# Fitting a minibinder to an Amycolatopsis glyoxalase-family protein

How can a small helical protein cover exposed aromatic and aliphatic side chains while accommodating the charges beside them? Burying hydrophobic surface is generally favorable, but burying a charge without a partner is costly. This site on the glyoxalase/bleomycin resistance protein/dioxygenase from Amycolatopsis presents both kinds of chemistry.

Target sequence: MPRFKDVYAVLPVSDHAAAVAWYERWIGRRPDTEPMEGVAEWRIAGSAGIQVAHDPEPAGKSTVVIVVEDLDETVGDLTERGVECGPVQDFGFVKLTEIVDPDGNKVTFVWENPSPE

Starting binder, 72 residues: ERIRRKSRELADEILEYAYRNGVLDPAIEYIHGVMMRALASSSLSEKQLRKAYEDAEKFFEMVKEEAREANQ

A model of the two together, with the target as the first chain:
């Protein structure tokens, strides 16, 4: 099997500048790379990242799942940075919350319960 | 291990239902995967297995609600 170096989940958007500003707000930094006009990337988990790309036709139709160590802390951090989280849903083995970007793309934060009761 | 088998069957039924009703998305698929990995563990007690079934039922109700809203 070839050695893969990186992976990016692509989030298509219609207003790239507005979308990048929204992602910067909760990620807490400028894009790590901007390989071309209308494309911004952050590495948010080791070699995995998200790519916000200008692409109006599919804009808003993508979902990414981000697994976190502490969902309450994640919700607190997002709220402090002005991003509204959906209600926390608890399904025993997992808890999750969702944020929605300006185009409708969904970012779902998931906590996996290591010792379900 | 009747309850383990029932829980897996219910979890798979949830995916099929979401697909048929046009509400399957990456978050639902991810939750299903976590449940299936947990249910594969041989260390779960009978109490934990019954809780897993209850959790799957809760998940199914959420998927049914999404399907109702999507089909309005």
């Amino acid at each position: 099997m070839p050695r893969f170096k990186d992976v990016y989940a692509v989030l298509p958007v219609s207003d790239h500048a507005a979308a990048v500003a929204w992602y910067e707000r909760w990620i807490g930094r400028r894009p790590d790379t901007e390989p071309m006009e209308g494309v911004a990337e952050w590495r948010i988990a080791g070699s995995a990242g998200i790519q916000v790309a200008h692409d109006p036709e599919p804009a808003g139709k993508s979902t990414v799942v981000i697994v976190v160590e502490d969902l309450d802390e994640t919700v607190g951090d997002l709220t402090e940075r002005g991003v509204e989280c959906g209600p926390v849903q608890d399904f025993g083995f997992v808890k999750l919350t969702e944020i929605v970007d300006p185009d409708g793309n969904k970012v779902t934060f998931v906590w996996e319960n290591p010792s379900p009761e | 291990e009747r309850i383990r088998r029932k829980s897996r069957e219910l979890a798979d039924e949830i995916l099929e239902y979401a697909y048929r009703n046009g509400v399957l998305d990456p978050a639902i698929e991810y939750i299903h995967g976590v449940m299936m990995r947990a249910l594969a563990s041989s260390s779960l007690s009978e109490k934990q297995l019954r809780k897993a079934y209850e959790d799957a039922e809760k998940f199914f109700e959420m998927v049914k609600e999404e399907a109702r809203e999507a089909n309005q």

The binder's second and third helices face the target's strands and loops. All structures and outcomes here are computed predictions, with nothing measured. Each round edits the incumbent, the best design so far.

## Round 1: R37K and A38G

What happens when two neighboring helix 2 residues get smaller?

Result: The variant ranks far higher and becomes the incumbent. The binder gives up Arg37's salt bridge to target Glu112 and most of position 38's contact with target Phe93, but its Met35 and Leu39 now reach target Phe91 and Phe93, respectively. Glycine may let the helix settle against these rings, though neither edit is tested alone.

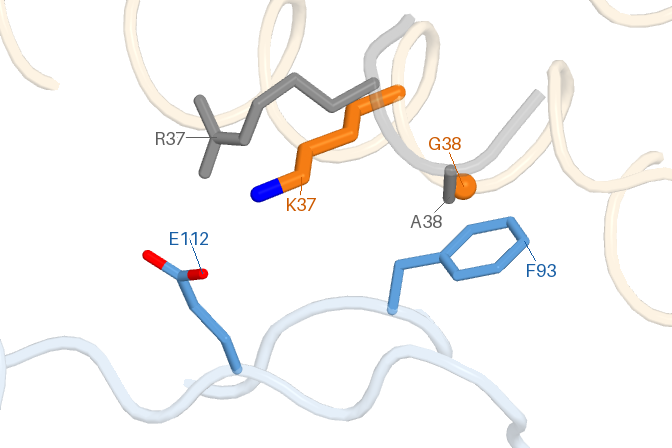
A38G and R37K beside target Phe93 and Glu112, with old side chains gray, new ones orange and target residues blue. Here and below, any dashes link polar atoms that lie close in one sampled model; the text follows the consensus of the predictions, so the two can differ.

## Round 2: Y30R

How does arginine compare with tyrosine on helix 2?

Result: It is predicted to weaken binding, so the incumbent stays. Binder Tyr30 covers target Val65, Val67 and Val110 and hydrogen-bonds to Glu112. Arginine forms a salt bridge with that glutamate, which apparently cannot make up for leaving the valines.

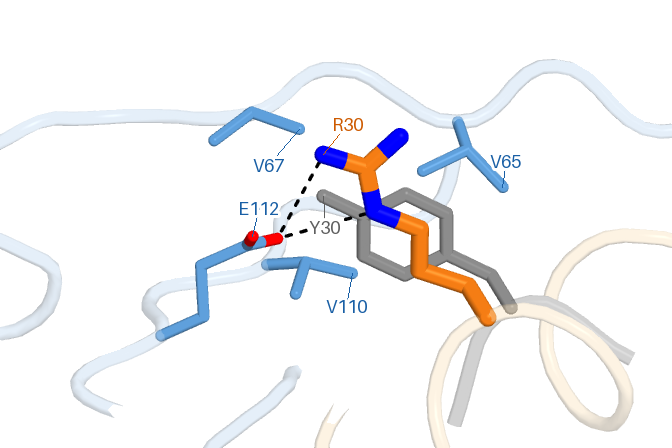
Y30R with target Val65, Val67, Val110 and Glu112.

## Round 3: D25N, Q48N, D55P and K58Q

What comes of one loop edit and three in helix 3?

Result: The set ranks lower and is dropped. Binder Gln58 loses lysine's contacts with target Asp90 and Phe91, and binder Met35 and Leu39 leave the target's rings, despite gains elsewhere. Proline may also strain helix 3, but the individual effects cannot be separated.

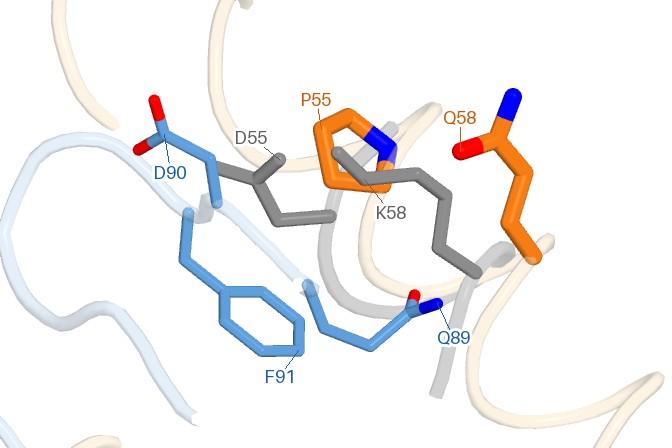
D55P and K58Q near target Gln89, Asp90 and Phe91, with the old binder overlaid on the new pose.

## Round 4: L39F and L44Q

What if one leucine turns aromatic and another polar?

Result: Predicted binding weakens, and both leucines stay. Binder Leu39 rests against target Phe93, which binder Leu44 grazes, whereas neither replacement holds a contact. The binder's Ile31 and Met35 also leave target Phe91, suggesting poorer coverage of this aromatic loop.

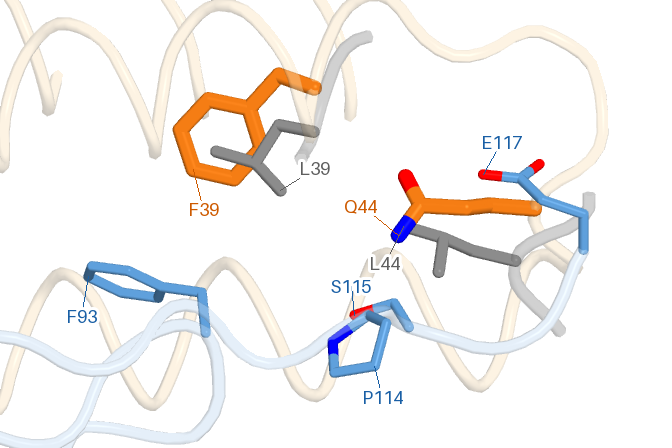
L44Q and L39F with target Phe93, Pro114, Ser115 and Glu117.

## Round 5: E66R

What does reversing a charge on helix 3 do?

Result: The design ranks higher and takes over as incumbent. Binder Glu66 has no lasting partner on the target, while Arg66 forms a salt bridge with target Glu98. That pairing seems to outweigh any repulsion from nearby target Lys106. Binder Leu44 also settles against target Phe93.

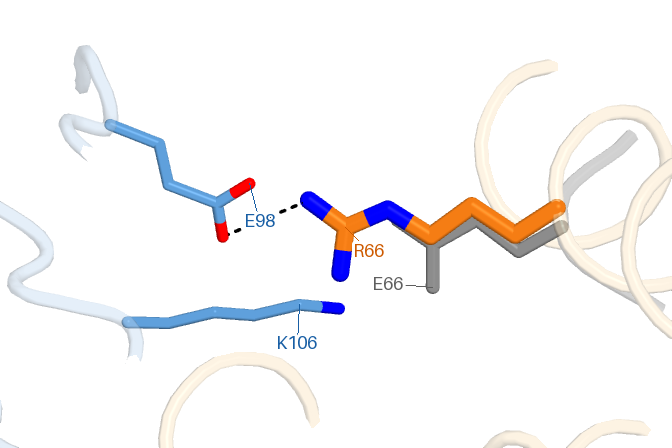
E66R beside target Glu98 and Lys106.

## Round 6: K37Y and R66K

How do tyrosine at 37 and lysine at 66 fare together?

Result: They rank far lower and are discarded. Binder Lys66 stays near target Lys106 but lacks the bridge to Glu98, plausibly leaving repulsion uncompensated. Binder Tyr37 also loses a bridge to target Glu112, which Lys37 makes in only some models. Either edit could be responsible.

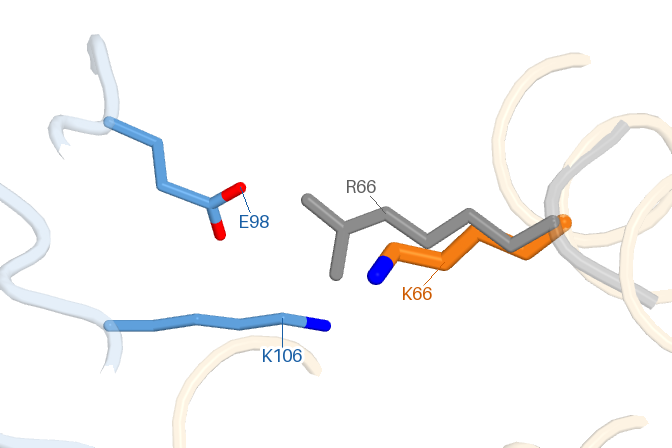
R66K beside target Glu98 and Lys106.

## Round 7: P26L and Q48Y

What follows from larger side chains at 26 and 48?

Result: The pair is predicted to weaken binding greatly, and the incumbent stands. Before the edits, binder Pro26 touches target Thr63, and binder Gln48 hydrogen-bonds to the backbone of target Pro116. The variant cannot be placed reliably on the target, so contacts cannot explain the drop.

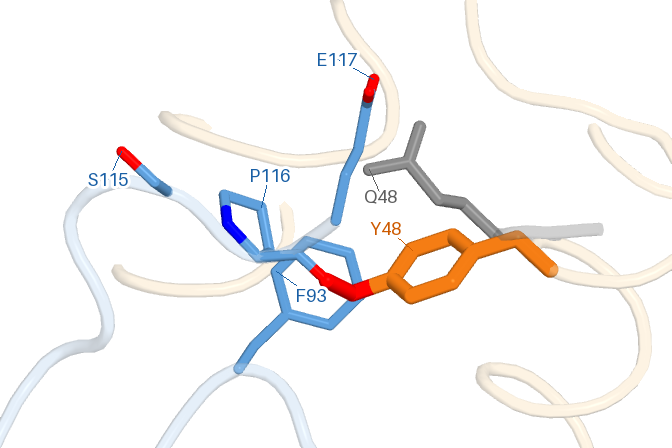
Q48Y with target Phe93, Ser115, Pro116 and Glu117.

## Round 8: G38W and Q48V

What happens with tryptophan at 38 and valine at 48?

Result: This variant ranks lower and is set aside. Binder Trp38 reaches target Phe93, Asn113 and Pro116, but binder Ile31 and Met35 slide from target Phe91 to Phe93. Valine also forfeits the hydrogen bond to target Pro116. Displaced packing, the missing bond or both may account for the loss.

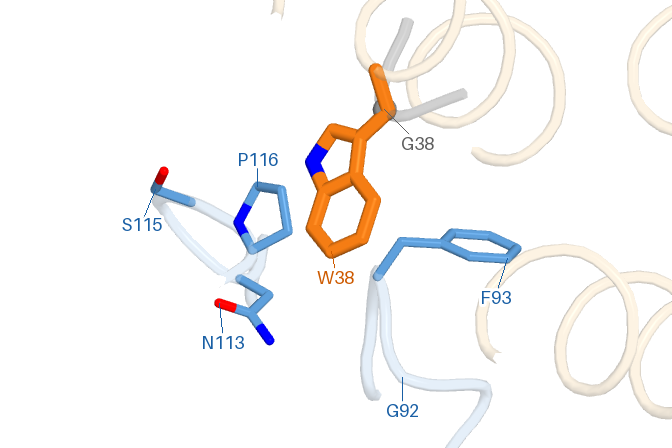
G38W among target Gly92, Phe93, Asn113, Ser115 and Pro116.

## Round 9: Y30W, L39K, D55P and F59V

How does the design respond to edits across both contacting helices?

Result: Predicted binding falls sharply, so none is kept. Binder Trp30 still covers the target's valines, but the binder changes position. Its Lys39 lacks leucine's contact with target Phe93, and its Ile31 and Met35 leave target Phe91. The rearrangement may be the cost, though it cannot be traced to one edit.

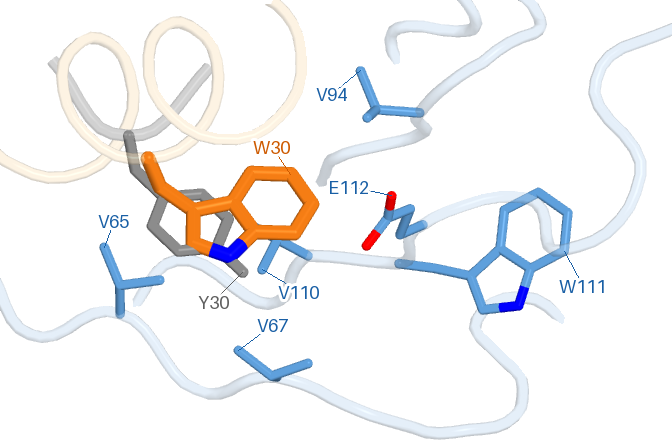
Y30W with target Val65, Val67, Val94, Val110, Trp111 and Glu112.

## Round 10: I31V and S41Q

What if a helix side chain shortens while a loop side chain lengthens?

Result: The pair is predicted to strengthen binding and is carried forward. Binder Gln41 adds a hydrogen bond to the backbone of target Pro114. Binder Val31 lets go of target Phe91 and Leu96 but keeps Val94, which binder Val34 now meets too. The new bond is a plausible contributor, though untested alone.

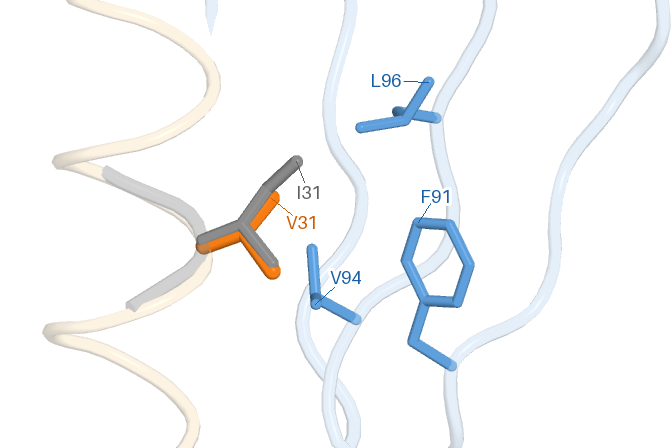
I31V beside target Phe91, Val94 and Leu96.

## Round 11: A11L, Y19R, K37R and M62F

What do two helix 1 edits do alongside a restored arginine and a new ring?

Result: The combination ranks higher, giving a new incumbent. Binder Phe62 lies against target Gln89 and Phe91, as methionine does, and its ring may fit there better. The binder's Val31 and Leu44 gain contact with the target's phenylalanines, while its Leu39 and Ala52 lose it. Binder Arg37 only brushes target Glu112, and the helix 1 residues stay unengaged, so the credit remains unassigned.

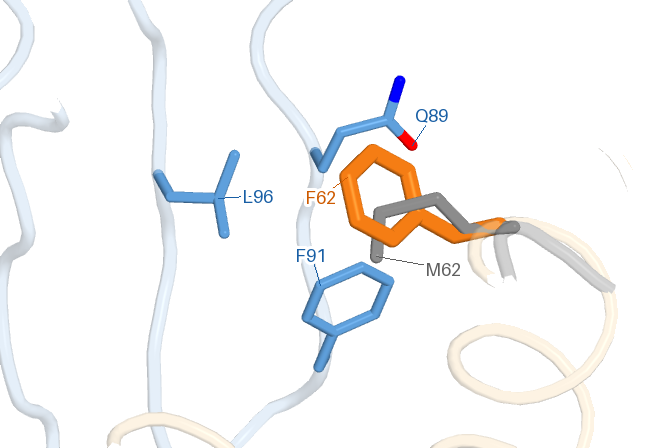
M62F with target Gln89, Phe91 and Leu96.

## Round 12: F62Y

Does a hydroxyl on that ring matter?

Result: The ranking is essentially unchanged, and Phe62 stays. Tyrosine meets the same target residues, Gln89 and Phe91, suggesting that the hydroxyl is tolerated but adds little.

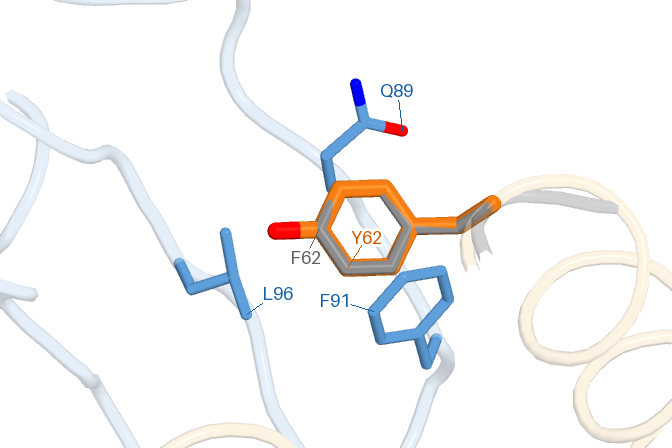
F62Y with target Gln89, Phe91 and Leu96.

## Round 13: V34H, R37H, Q41M and R66S

What is the effect of two histidines, a methionine and a serine?

Result: The design ranks far lower, leaving the incumbent in place. Binder His34 hydrogen-bonds to target Glu112 but abandons valine's contacts with target Phe93 and Val94. The bond to target Pro114 and the bridge to Glu98 also vanish. These losses together probably outweigh the gain.

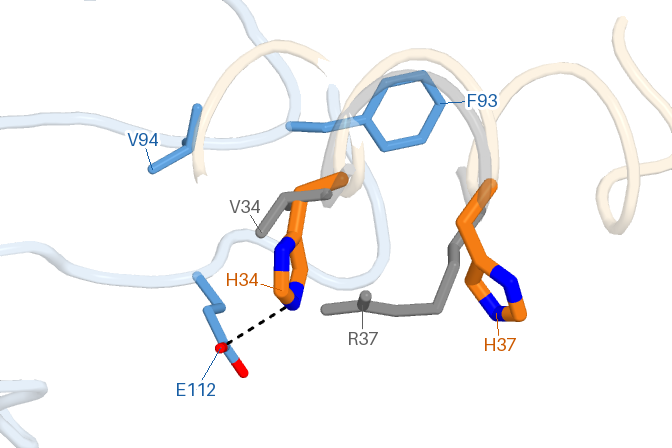
V34H and R37H near target Phe93, Val94 and Glu112.

## Round 14: K58R

Does the choice of cation at 58 make a difference?

Result: Predicted binding stays about level, so lysine remains. Both side chains lean on target Phe91. Arginine adds a hydrogen bond to the backbone of target Asp90, perhaps worth little in competition with water.

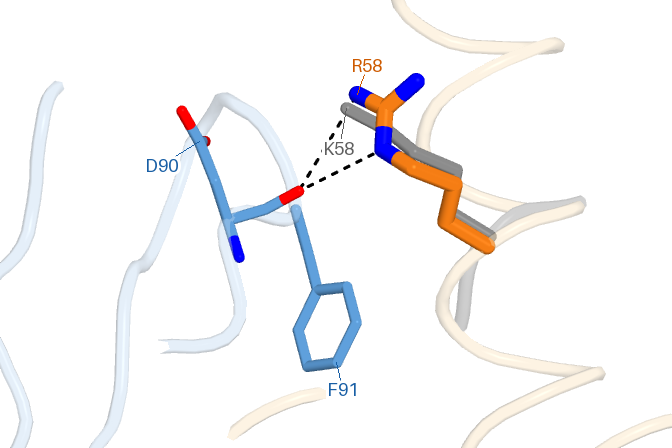
K58R beside target Asp90 and Phe91.

## Round 15: L39F

How does phenylalanine at 39 do on its own?

Result: It ranks lower and is not retained. Either residue only skims target Phe93, but that ring now trades contact with binder Leu44 for binder Ala52. The larger side chain may disturb neighboring packing, though the evidence is thin.

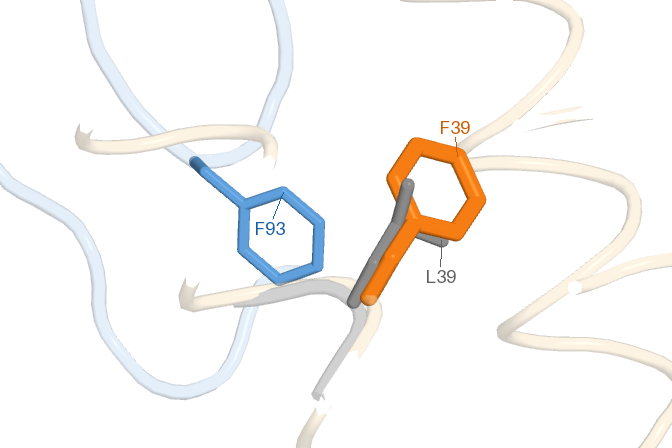
L39F beside target Phe93.

## Round 16: V31F and G38M

What does added bulk along helix 2 bring?

Result: Binding is predicted to be much weaker, and the incumbent holds. Binder Phe31 keeps valine's partners, and binder Met38 reaches target Phe93 and Pro114. However, the binder's Val34 leaves target Phe93, its Met35 leaves target Phe91, and its Gln41 loses the backbone bond. Crowding by either edit could explain this.

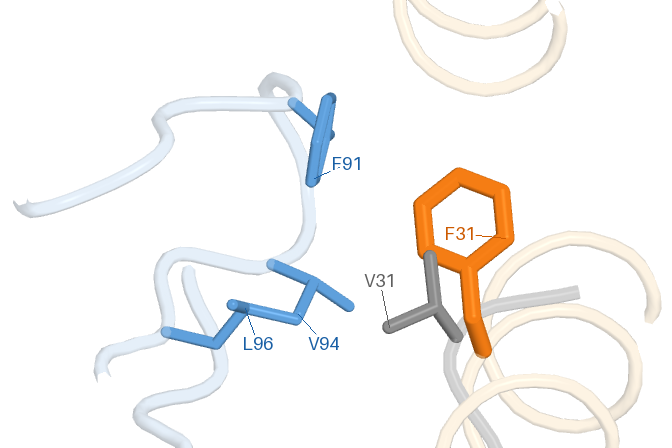
V31F with target Phe91, Val94 and Leu96.

## Which design ranks highest?

The round 11 design leads, ranking far higher than the start, with a confidently predicted interface. It carries A11L, Y19R, I31V, A38G, S41Q, M62F and E66R, with position 37 back to arginine.

Final sequence: ERIRRKSRELLDEILEYARRNGVLDPAIEYVHGVMMRGLAQSSLSEKQLRKAYEDAEKFFEFVKERAREANQ

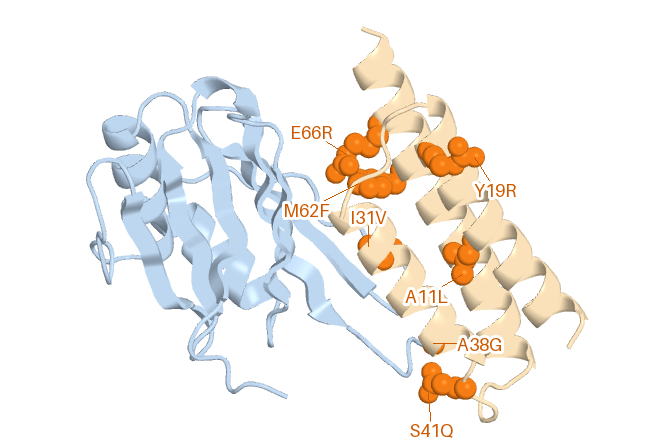
The final complex, with the target pale blue, the binder pale orange and side chains that differ from the start as orange spheres.

## What does this target want from a binder?

The predictions favor close hydrophobic coverage of target Phe91, Phe93 and Val94, supplied by binder Val31, Val34, Met35, Leu44, Phe59 and either phenylalanine or tyrosine at 62. Binder Tyr30 suits the strands, with a ring for the target's valines and a hydroxyl for its Glu112.

Around this core, the favored design pairs binder Arg66 with target Glu98, a benefit seen in isolation, and binder Gln41 with the backbone of target Pro114. Lysine and arginine serve about equally at binder position 58.

The predictions disfavor arginine at binder position 30 and phenylalanine at 39. Less certainly, because the edits come in groups, they argue against bulk at 31 and 38, proline at 55, and replacing the binder's Pro26, Gln48 or Arg66. Several lower-ranked variants gain contacts while pulling binder Met35 off target Phe91, so a new contact is best judged alongside what it displaces.